Designing a nanobody against two helices and a proline-containing loop

A protein surface made of two helices and a loop asks several things of a binder at once. The helices here offer greasy side chains, including a leucine, a valine and a tryptophan, but charged and polar groups sit among them. The loop beside them carries two prolines, which offer nonpolar surface but little else, so a binder that wants hydrogen bonds there may have to find them on the backbone. A good binder must bury grease against grease without stranding a charge, and still satisfy the polar spots.

The target is an acylphosphatase from Bacteroidota, possibly one domain of a longer protein. The binder is a nanobody, a single antibody domain that makes its contacts mostly through three loops, CDR1, CDR2 and CDR3. Nobody has made or tested any of these proteins: the structures and the binding effects are all computed.

Target sequence: MKTVRLIIKGKVQGVFYRATAKDVADLTGVKGWVKNLPDNNVEITATATEETLQKFINWCKQGPPKARVDDVIVEELDLEEFNGFRIIR

Starting nanobody sequence: EVQLVESGGGLVQPGGSLRLSCAASGFTITKYYMAWFRQAPGKEREGVSGILAAIDIAYYADSVKGRFTISSDNAKNTVYLQMNSLRPEDTAVYYCARNARISTLELIPSRFDYWGKGTLVTVSS

Predicted structure:
């Protein structure tokens, strides 16, 4: 189990990124949260096995159809447990 | 223009194999849930298999588990269905379809917004 922070850069707000990320997280078993940042990027904190996190990060690089993802910055954090995956406003 | 073009159908004996291809254009398959459906004469269209190509997660109907394998070549923007141990009840027109929503991997036809014309698979001795 590992915890990572992801910063998703590009045209990623107003394109259902957070909602779709939650759907992917729920399907794959990723726990954590997603929120919009003031700088128009998206931030995700994700806890899962290393294998599951790699799959989740691969999706984050694609995004939903209307998104344009220019970069995903990954930072490993100290392990933190979460109840499910939720969207933070 | 969105297009889905299936190929690889044909006549095969029971126990045989076929590989179906679905070449996609006008969109990138890694942003969608891609699926195969089939429809036998006189029957409703039913889901066969689906794939989230971005993360290589596959779903299979119970009737095909262990015999069929869905895959993708993301560089070629193409989805495949490898069909092994074919049975007469697998005879159908096979359709490729896409779905922008991924809240479930269930194969519900009304959730798929684009469909190919289909390719006929006949399994007969």
């Amino acid at each position: 189990m590992k915890t990572v922070r992801l910063i998703i850069k590009g045209k990623v707000q107003g394109v259902f990124y957070r909602a779709t990320a939650k759907d992917v997280a729920d399907l794959t078993g990723v726990k954590g949260w997603v929120k919009n940042l003031p700088d128009n990027n998206v931030e995700i904190t994700a806890t899962a096995t290393e294998e599951t996190l790699q799959k989740f990060i691969n999706w984050c690089k694609q995004g939903p159809p209307k998104a344009r993802v220019d970069d995903v910055i990954v930072e490993e954090l100290d392990l933190e447990e979460f109840n499910g995956f939720r969207i933070i406003r | 223009e969105v297009q889905l073009v299936e190929s690889g159908g044909g006549l095969v004996q029971p126990g045989g194999s076929l590989r179906l291809s679905c070449a996609a254009s006008g969109f990138t398959i890694t942003k969608y849930y891609m699926a195969w459906f089939r429809q036998a004469p006189g029957k409703e269209r039913e889901g066969v298999s689906g794939i989230l190509a971005a993360i290589d997660i596959a779903y299979y109907a119970d009737s095909v588990k262990g015999r069929f394998t869905i895959s993708s070549d993301n560089a070629k923007n193409t989805v495949y269905l490898q069909m092994n141990s074919l049975r007469p009840e697998d005879t159908a027109v096979y359709y490729c379809a896409r779905n922008a929503r991924i809240s479930t991997l269930e194969l519900i036809p009304s959730r798929f917004d684009y469909w190919g014309k289909g390719t006929l698979v006949t399994v007969s001795s």

Numbering simply counts along each chain as shown, so it does not follow antibody conventions. In the starting model, the binder's CDR1 meets the end of the second helix and the loop: Thr30 hydrogen-bonds to the target's Gln62, Lys31 hydrogen-bonds to the target's backbone at Gln62, Pro64 and Ala67, and Tyr32 rests on Pro65. In CDR2, Ala54 and Ile55 lie against the target's Trp59, with Ile55 also touching Lys55. In CDR3, Ile102 meets Thr20 and Val24 on the first helix, while Leu105 meets Leu27. This design is the first reference. Each variant is compared with the reference of the moment, and replaces it only if it is predicted to be better.

The first variant changes CDR2. With alanine 54 to lysine, the binder likely ranks far below the reference. The small, nonpolar Ala54 sits against the target's Trp59, and the model gives no reliable position for the lysine that replaces it. A plausible reason is that a long, charged side chain is a poor substitute for a small greasy one here. The reference stays.

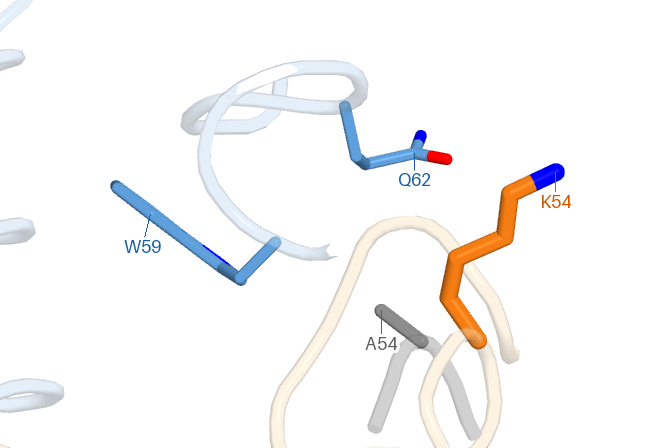
Alanine 54 to lysine, with the target's Trp59 and Gln62; the old side chain is gray, the new one orange and the target's residues blue. In every panel, a dashed line is a polar contact in that particular model; the text goes by what most predictions agree on, which may be fewer bonds.

The next variant is one position along. When isoleucine 55 to valine is introduced, the complex with the target is predicted to be no different, or nearly so. Ile55 touches the target's Lys55 and Trp59; the valine keeps Lys55, gives up Trp59 and picks up Thr28. Valine is slightly smaller but just as nonpolar, which may be why little changes. The reference is kept.

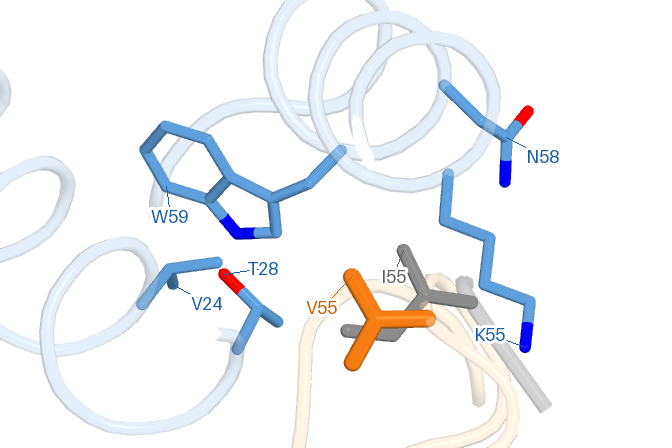
Isoleucine 55 to valine, near the target's Val24, Thr28, Lys55, Asn58 and Trp59.

Two CDR2 mutations come together next. If we introduce leucine 52 to phenylalanine and isoleucine 55 to asparagine, what we will see, by the model's estimate, is much looser binding. Leu52 only grazes the target's Leu27, whereas Ile55 has fuller contact with Lys55 and Trp59. Neither replacement is placed with any certainty. Asparagine brings a polar group to a largely nonpolar contact, a likely cost, but the pair cannot be separated. The reference does not change.

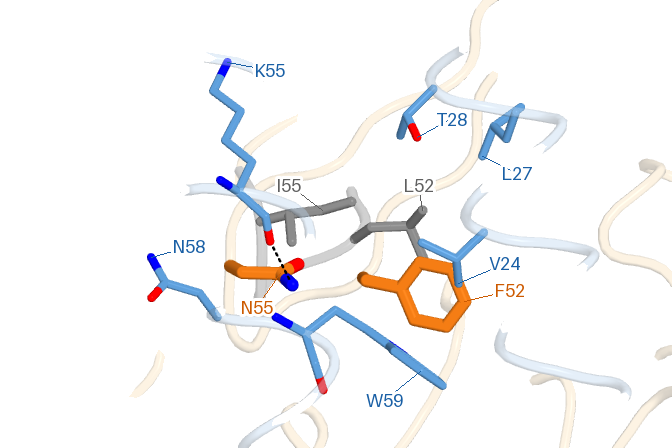
Leucine 52 to phenylalanine and isoleucine 55 to asparagine, around the target's Leu27, Lys55 and Trp59.

In CDR1, the question is whether a large aromatic ring can take over from a small polar residue. For the threonine 30 to tryptophan variant, the interface with the target is predicted to bind worse. Thr30 both touches Gln62 and hydrogen-bonds to it, and the model cannot say where the tryptophan goes. Its much greater bulk may not suit a spot that a small side chain fills. Thr30 remains in the reference.

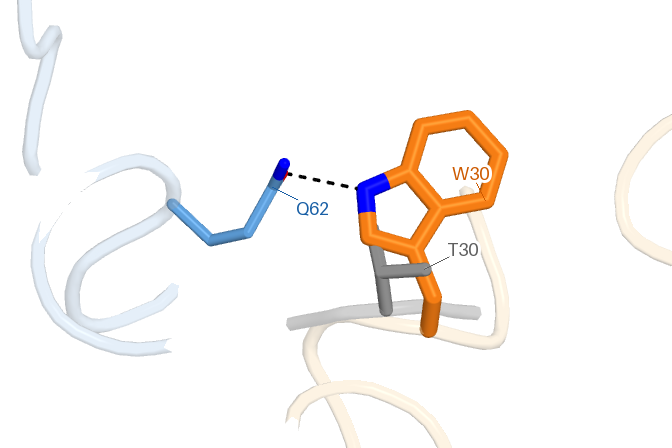
Threonine 30 to tryptophan, beside the target's Gln62.

The next variant spans two loops. The model suggests that tyrosine 32 to serine with isoleucine 55 to glutamine leaves affinity for the target far lower than before. Tyr32 covers the target's Pro65 and Ile55 lies on Lys55 and Trp59; neither new side chain has a dependable position. Both mutations swap nonpolar surface for smaller or more polar groups, which probably hurts, though the share of each is unknown. The reference stands.

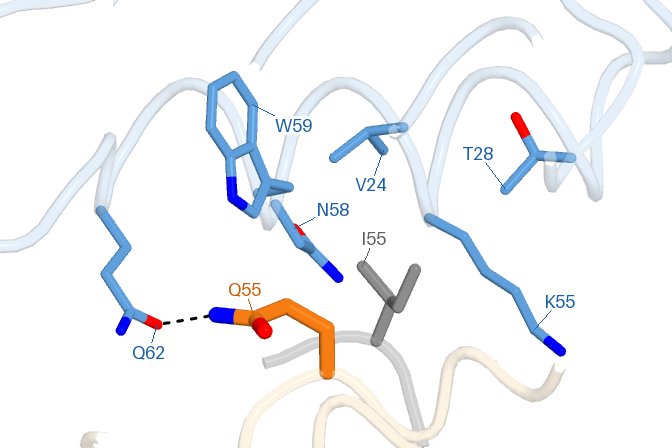
Isoleucine 55 to glutamine, with the target's Val24, Lys55, Trp59 and Gln62 among its neighbors.

Position 52 returns, now by itself. With leucine 52 to isoleucine, the binder likely ranks above the reference. The residue itself still only brushes the target's Leu27. The differences lie elsewhere: Lys31 gains a hydrogen bond to the backbone of Pro65, Ile55 trades Trp59 for Val24, Ser103 meets Asp23, and Leu105 loses Leu27. With gains and losses mixed, the contacts do not clearly explain the result. This variant becomes the new reference, with Ile52.

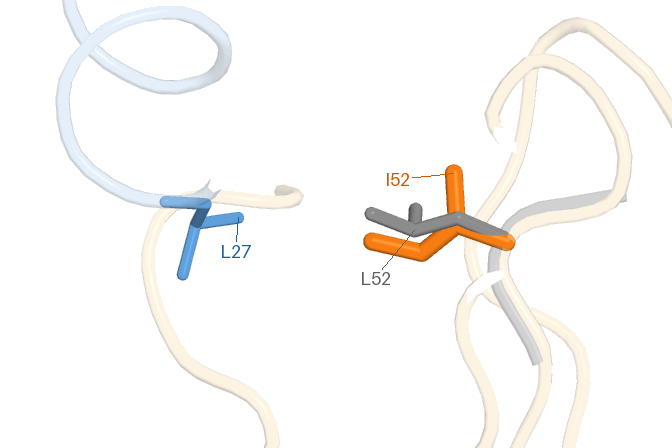
Leucine 52 to isoleucine, next to the target's Leu27.

From there, CDR2 changes at two places. When isoleucine 52 to methionine and isoleucine 55 to glutamine are introduced, the complex with the target is predicted to be far weaker. Ile52 had only its light touch on Leu27, while Ile55 sat on Val24 and Lys55. The model is unsure of both new side chains. Glutamine's polar end is a doubtful match for Val24, but methionine could also contribute. The reference is unchanged.

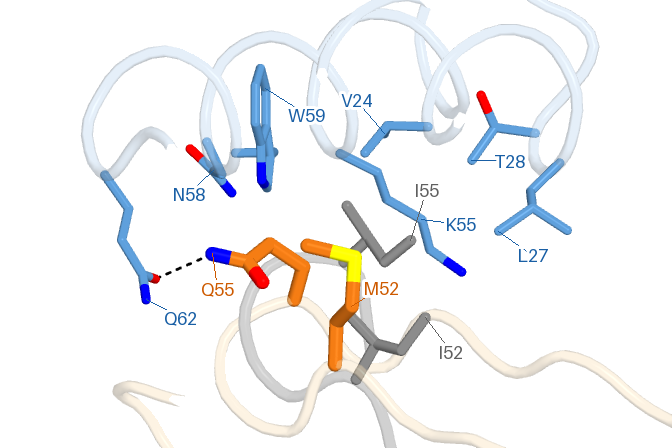
Isoleucine 52 to methionine and isoleucine 55 to glutamine, near the target's Val24, Leu27 and Lys55.

Another pair joins CDR2 and CDR3. If we introduce alanine 54 to aspartate and isoleucine 102 to valine, what we will see is much looser binding, according to the prediction. Ala54 rests on the target's Trp59, and Ile102 on Thr20 and Val24; the replacements have no settled positions. A negative charge beside Trp59 looks like the more drastic change, but that is an inference, since the two were not tried separately. Neither is carried forward.

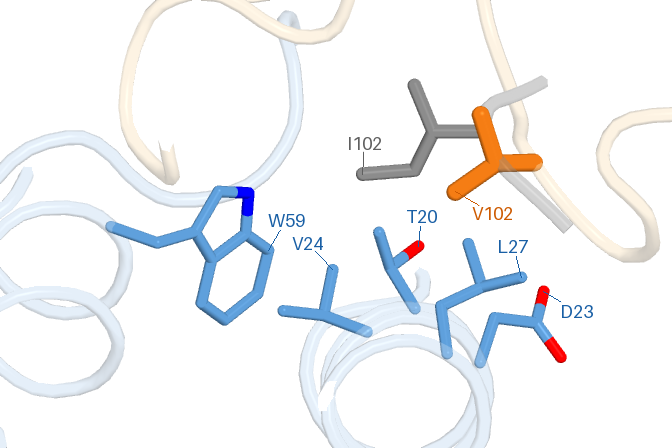
Isoleucine 102 to valine, facing the target's Thr20, Asp23, Val24, Leu27 and Trp59.

Now a swap between two greasy side chains of the same size. For the isoleucine 55 to leucine variant, the interface with the target is predicted to bind better. Ile55 touches Val24 and Lys55; Leu55 keeps Val24, drops Lys55, and reaches Thr28 and Trp59. In CDR3, Leu105 regains its contact with Leu27. Leucine's differently branched shape may fit this nonpolar patch better. Leu55 joins Ile52 in the new reference.

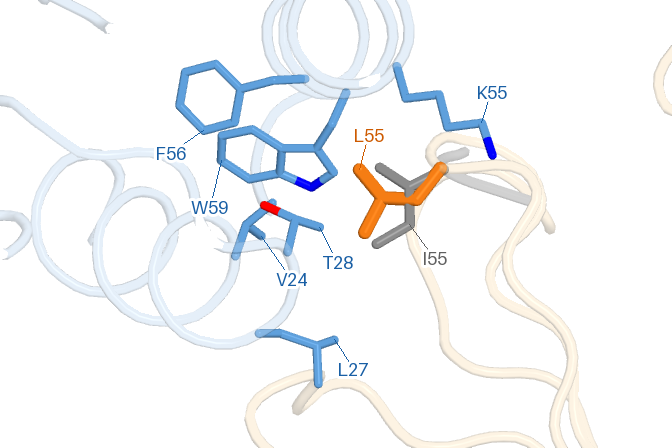
Isoleucine 55 to leucine, among the target's Val24, Thr28, Lys55 and Trp59.

Next come one CDR1 mutation and one in CDR2. The model suggests that tyrosine 32 to aspartate with alanine 53 to proline leaves affinity for the target far lower than before. Tyr32 lies on Pro65, while Ala53 merely skims Asn58. Neither newcomer is reliably placed. Losing an aromatic ring for a small charged group beside a proline is a likely penalty, but proline 53 may matter too. The reference remains.

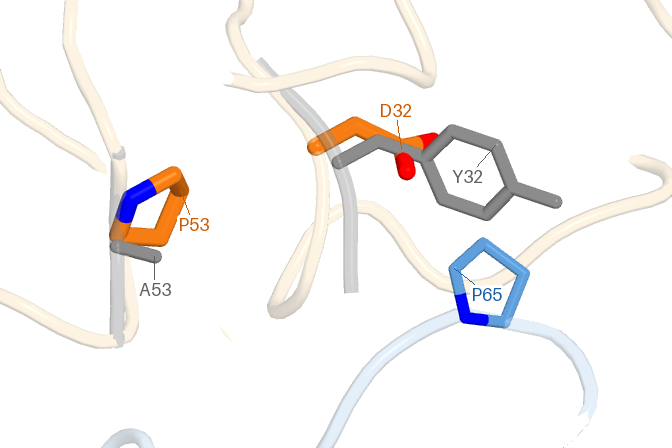
Tyrosine 32 to aspartate and alanine 53 to proline, with the target's Pro65.

The following variant alters CDR2 and CDR3. With leucine 55 to aspartate and serine 103 to isoleucine, the binder likely ranks far below the reference. Leu55 rests on the target's Val24, Thr28 and Trp59, and Ser103 on Asp23; the model loses track of both positions. An aspartate among mostly nonpolar neighbors and a greasy isoleucine beside a charged Asp23 both look like mismatches. The reference holds.

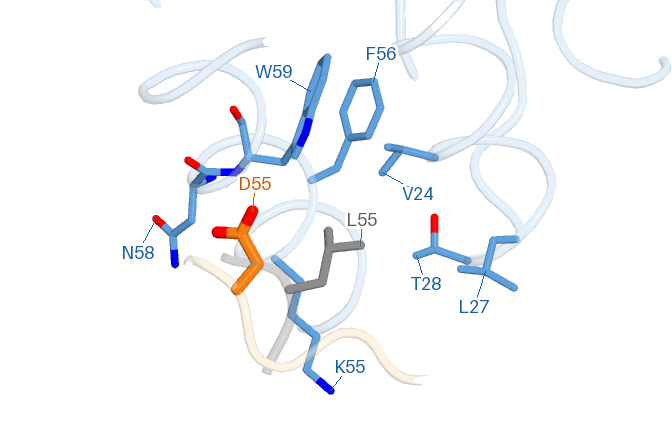
Leucine 55 to aspartate, near the target's Val24, Thr28, Lys55 and Trp59.

A single CDR3 mutation tests a larger side chain against Leu27. When leucine 105 to phenylalanine is introduced, the complex with the target is predicted to be weaker. The phenylalanine still sits on Leu27, as the leucine did, but Lys31 loses its hydrogen bond to the backbone of Pro65. Perhaps the bulkier ring is accommodated only at some cost to the rest of the interface. Leu105 stays.

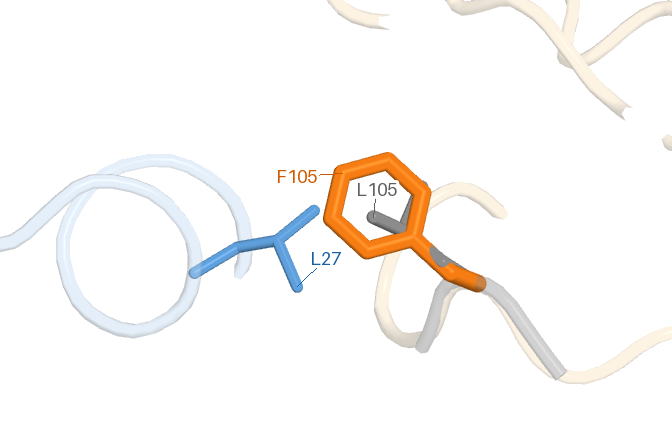
Leucine 105 to phenylalanine, against the target's Leu27.

Three mutations, one per CDR, arrive together. If we introduce tyrosine 32 to tryptophan, alanine 54 to proline and serine 103 to alanine, what we will see is tighter binding, the model predicts. Trp32 still covers Pro65, and Ala103 still touches Asp23. Pro54 keeps Trp59 and adds side-chain contact with Asn58 and Gln62, though the backbone hydrogen bond that Ala54 made to Asn58 disappears. The binder's Asp56 gains a salt bridge with the target's Lys55, while Lys31 loses its bond to Pro65 and Ile102 its contact with Trp59. The added nonpolar surface may help, but no one mutation can claim the credit. All three enter the reference.

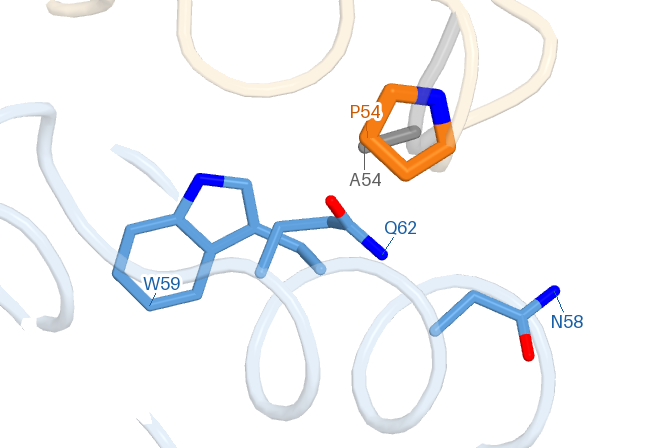
Alanine 54 to proline, with the target's Asn58, Trp59 and Gln62.

Another triple follows, in CDR1 and CDR2. For the variant with threonine 30 to lysine, lysine 31 to arginine and aspartate 56 to serine, the interface with the target is predicted to bind far worse. Before, Thr30 hydrogen-bonds to Gln62, Lys31 bonds to the backbone of Gln62, Pro64 and Ala67, and Asp56 pairs with the target's Lys55. None of the new side chains is placed convincingly. Serine cannot replace aspartate's charge opposite Lys55, but the blame cannot be divided. The reference is retained.

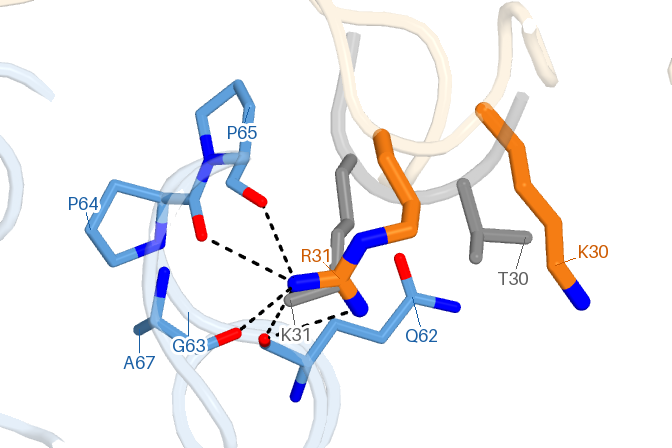
Threonine 30 to lysine and lysine 31 to arginine, by the target's Gln62, Pro64, Pro65 and Ala67.

Lysine 31 then changes alone. The model suggests that lysine 31 to leucine leaves affinity for the target far lower than before. Lys31 contacts Gln62 and Pro65 and hydrogen-bonds to three backbone positions in and beside the target's loop. The leucine has no trustworthy position, and its side chain cannot hydrogen-bond at all, which probably accounts for much of the loss. Lys31 stays in the reference.

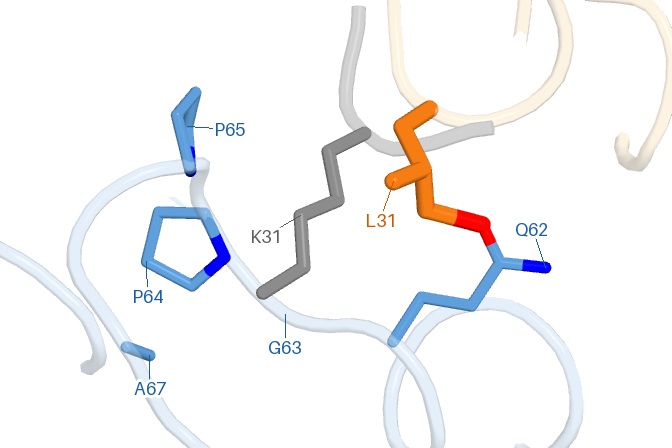
Lysine 31 to leucine, at the target's Gln62, Gly63, Pro64, Pro65 and Ala67.

The next mutation is in CDR3, at a residue without a steady contact to the target. With arginine 111 to asparagine, the binder likely ranks far below the reference. The contacts do not explain this. Asparagine is shorter and lacks arginine's positive charge, so an indirect effect, perhaps within the nanobody, is possible but unproven. Arg111 is kept.

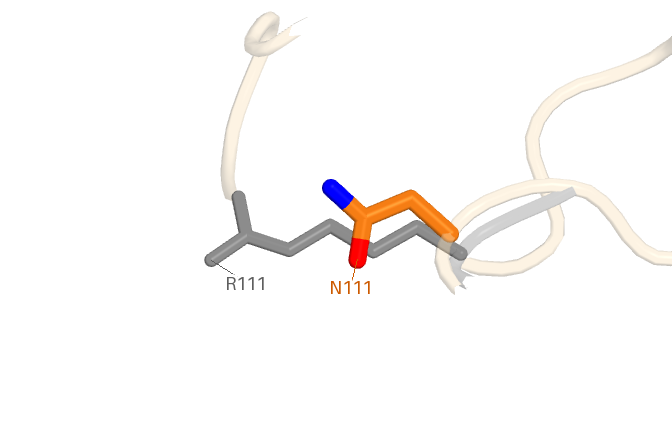
Arginine 111 to asparagine, laid onto the earlier design's pose, with no target residue close enough to be drawn.

Three more mutations combine CDR2 and CDR3. When proline 54 to valine, leucine 55 to isoleucine and leucine 105 to proline are introduced, the complex with the target is predicted to be far weaker. Val54 keeps all of Pro54's neighbors, and Pro105 stays on Leu27. Ile55 exchanges Trp59 for the target's Lys55. Elsewhere, Ile102 gains Thr20, but Thr30 loses its packing on Gln62, Lys31 its hydrogen bond to Gln62's backbone, and Asp56 its packing on Lys55. The lost polar contacts in CDR1 may be part of the cost, whichever mutation causes them. The reference does not move.

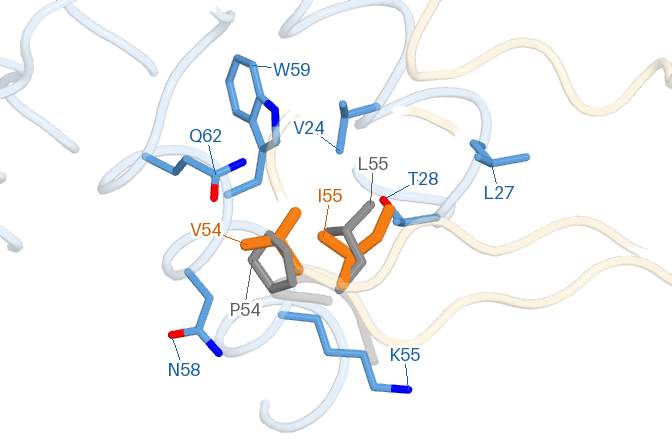
Proline 54 to valine and leucine 55 to isoleucine, near the target's Val24, Thr28, Lys55, Asn58 and Trp59.

Two neighbors in CDR3 change next. If we introduce isoleucine 102 to proline and alanine 103 to lysine, what we will see is tighter binding, on the model's reckoning. Ile102 touches Val24, while Pro102 moves to Leu27, still a nonpolar partner. Position 103 remains beside Asp23, where lysine's positive charge should suit the target's negative one better than alanine did. The two were not tested apart. Both are carried into the new reference.

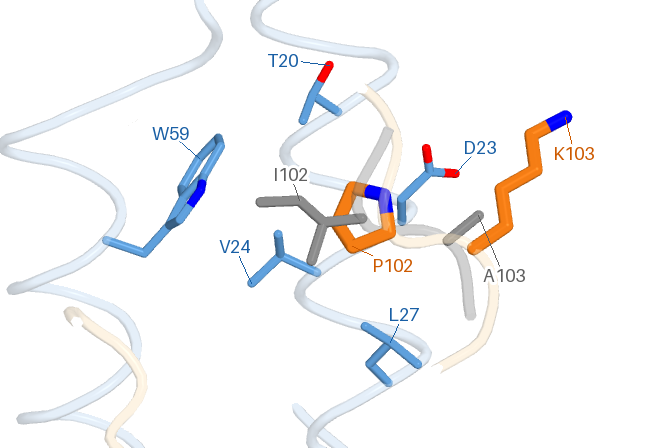
Isoleucine 102 to proline and alanine 103 to lysine, around the target's Asp23, Val24 and Leu27.

A further triple returns to CDR2 and CDR3. For the variant with proline 54 to methionine, leucine 55 to tyrosine and threonine 104 to valine, the interface with the target is predicted to bind far worse. Pro54 sits on Asn58, Trp59 and Gln62, Leu55 on Val24, Thr28 and Trp59, and Thr104 barely reaches Leu27. All three replacements lack a dependable position. Methionine and tyrosine are both larger than what they replace, so crowding is possible. The reference survives.

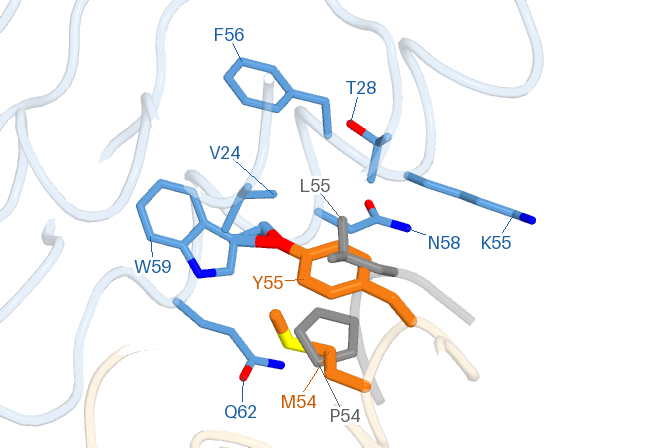
Proline 54 to methionine and leucine 55 to tyrosine, with the target's Val24, Thr28, Asn58, Trp59 and Gln62.

That leaves the variant with Pro102 and Lys103 as the best overall, predicted to be a far better binder than the starting design. It differs from the start by Trp32, Ile52, Pro54, Leu55, Pro102 and Lys103.

Final nanobody sequence: EVQLVESGGGLVQPGGSLRLSCAASGFTITKWYMAWFRQAPGKEREGVSGIIAPLDIAYYADSVKGRFTISSDNAKNTVYLQMNSLRPEDTAVYYCARNARPKTLELIPSRFDYWGKGTLVTVSS

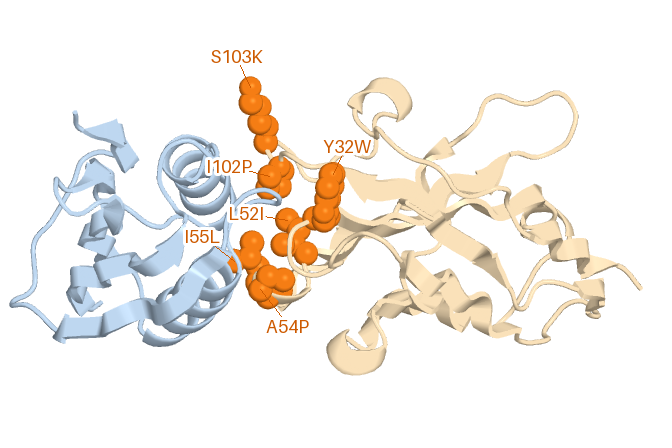
The whole final complex, with the target pale blue, the binder pale orange and the side chains that differ from the start shown as orange spheres.

What does this target want from a binder? At the loop, the predictions favor lysine at binder position 31, hydrogen-bonding to the target's backbone: leucine alone is far worse there, and arginine appears only in a failed triple. Beside it, Thr30 suits Gln62, and tryptophan does not replace it well. Position 32 seems to want an aromatic ring on Pro65. Tyrosine and tryptophan both appear in favored designs, while serine and aspartate appear only in poor combinations.

Over the helices, position 55 calls for a greasy, branched side chain, with leucine favored over isoleucine, and valine about equal to isoleucine. Asparagine, glutamine, aspartate and tyrosine all coincide with large predicted losses, though always with other mutations. Position 54, against Trp59, favors something compact and nonpolar, alanine or proline. Lysine is clearly poor there, and aspartate, valine and methionine fare badly in company. Isoleucine is preferred to leucine at position 52, for reasons the contacts do not show.

In CDR3, leucine at 105 suits the target's Leu27 better than phenylalanine does. Proline at 102 and lysine at 103 are favored as a pair, the lysine lying near Asp23, where Arg101 also forms a salt bridge in the final model. Asp56 offers the opposite charge to the target's Lys55. The things to avoid are charged or polar groups facing the greasy helix surface, oversized side chains in snug spots, and the loss of Lys31's hydrogen bonds. Arg111 is best left alone too, even though it makes no steady contact with the target.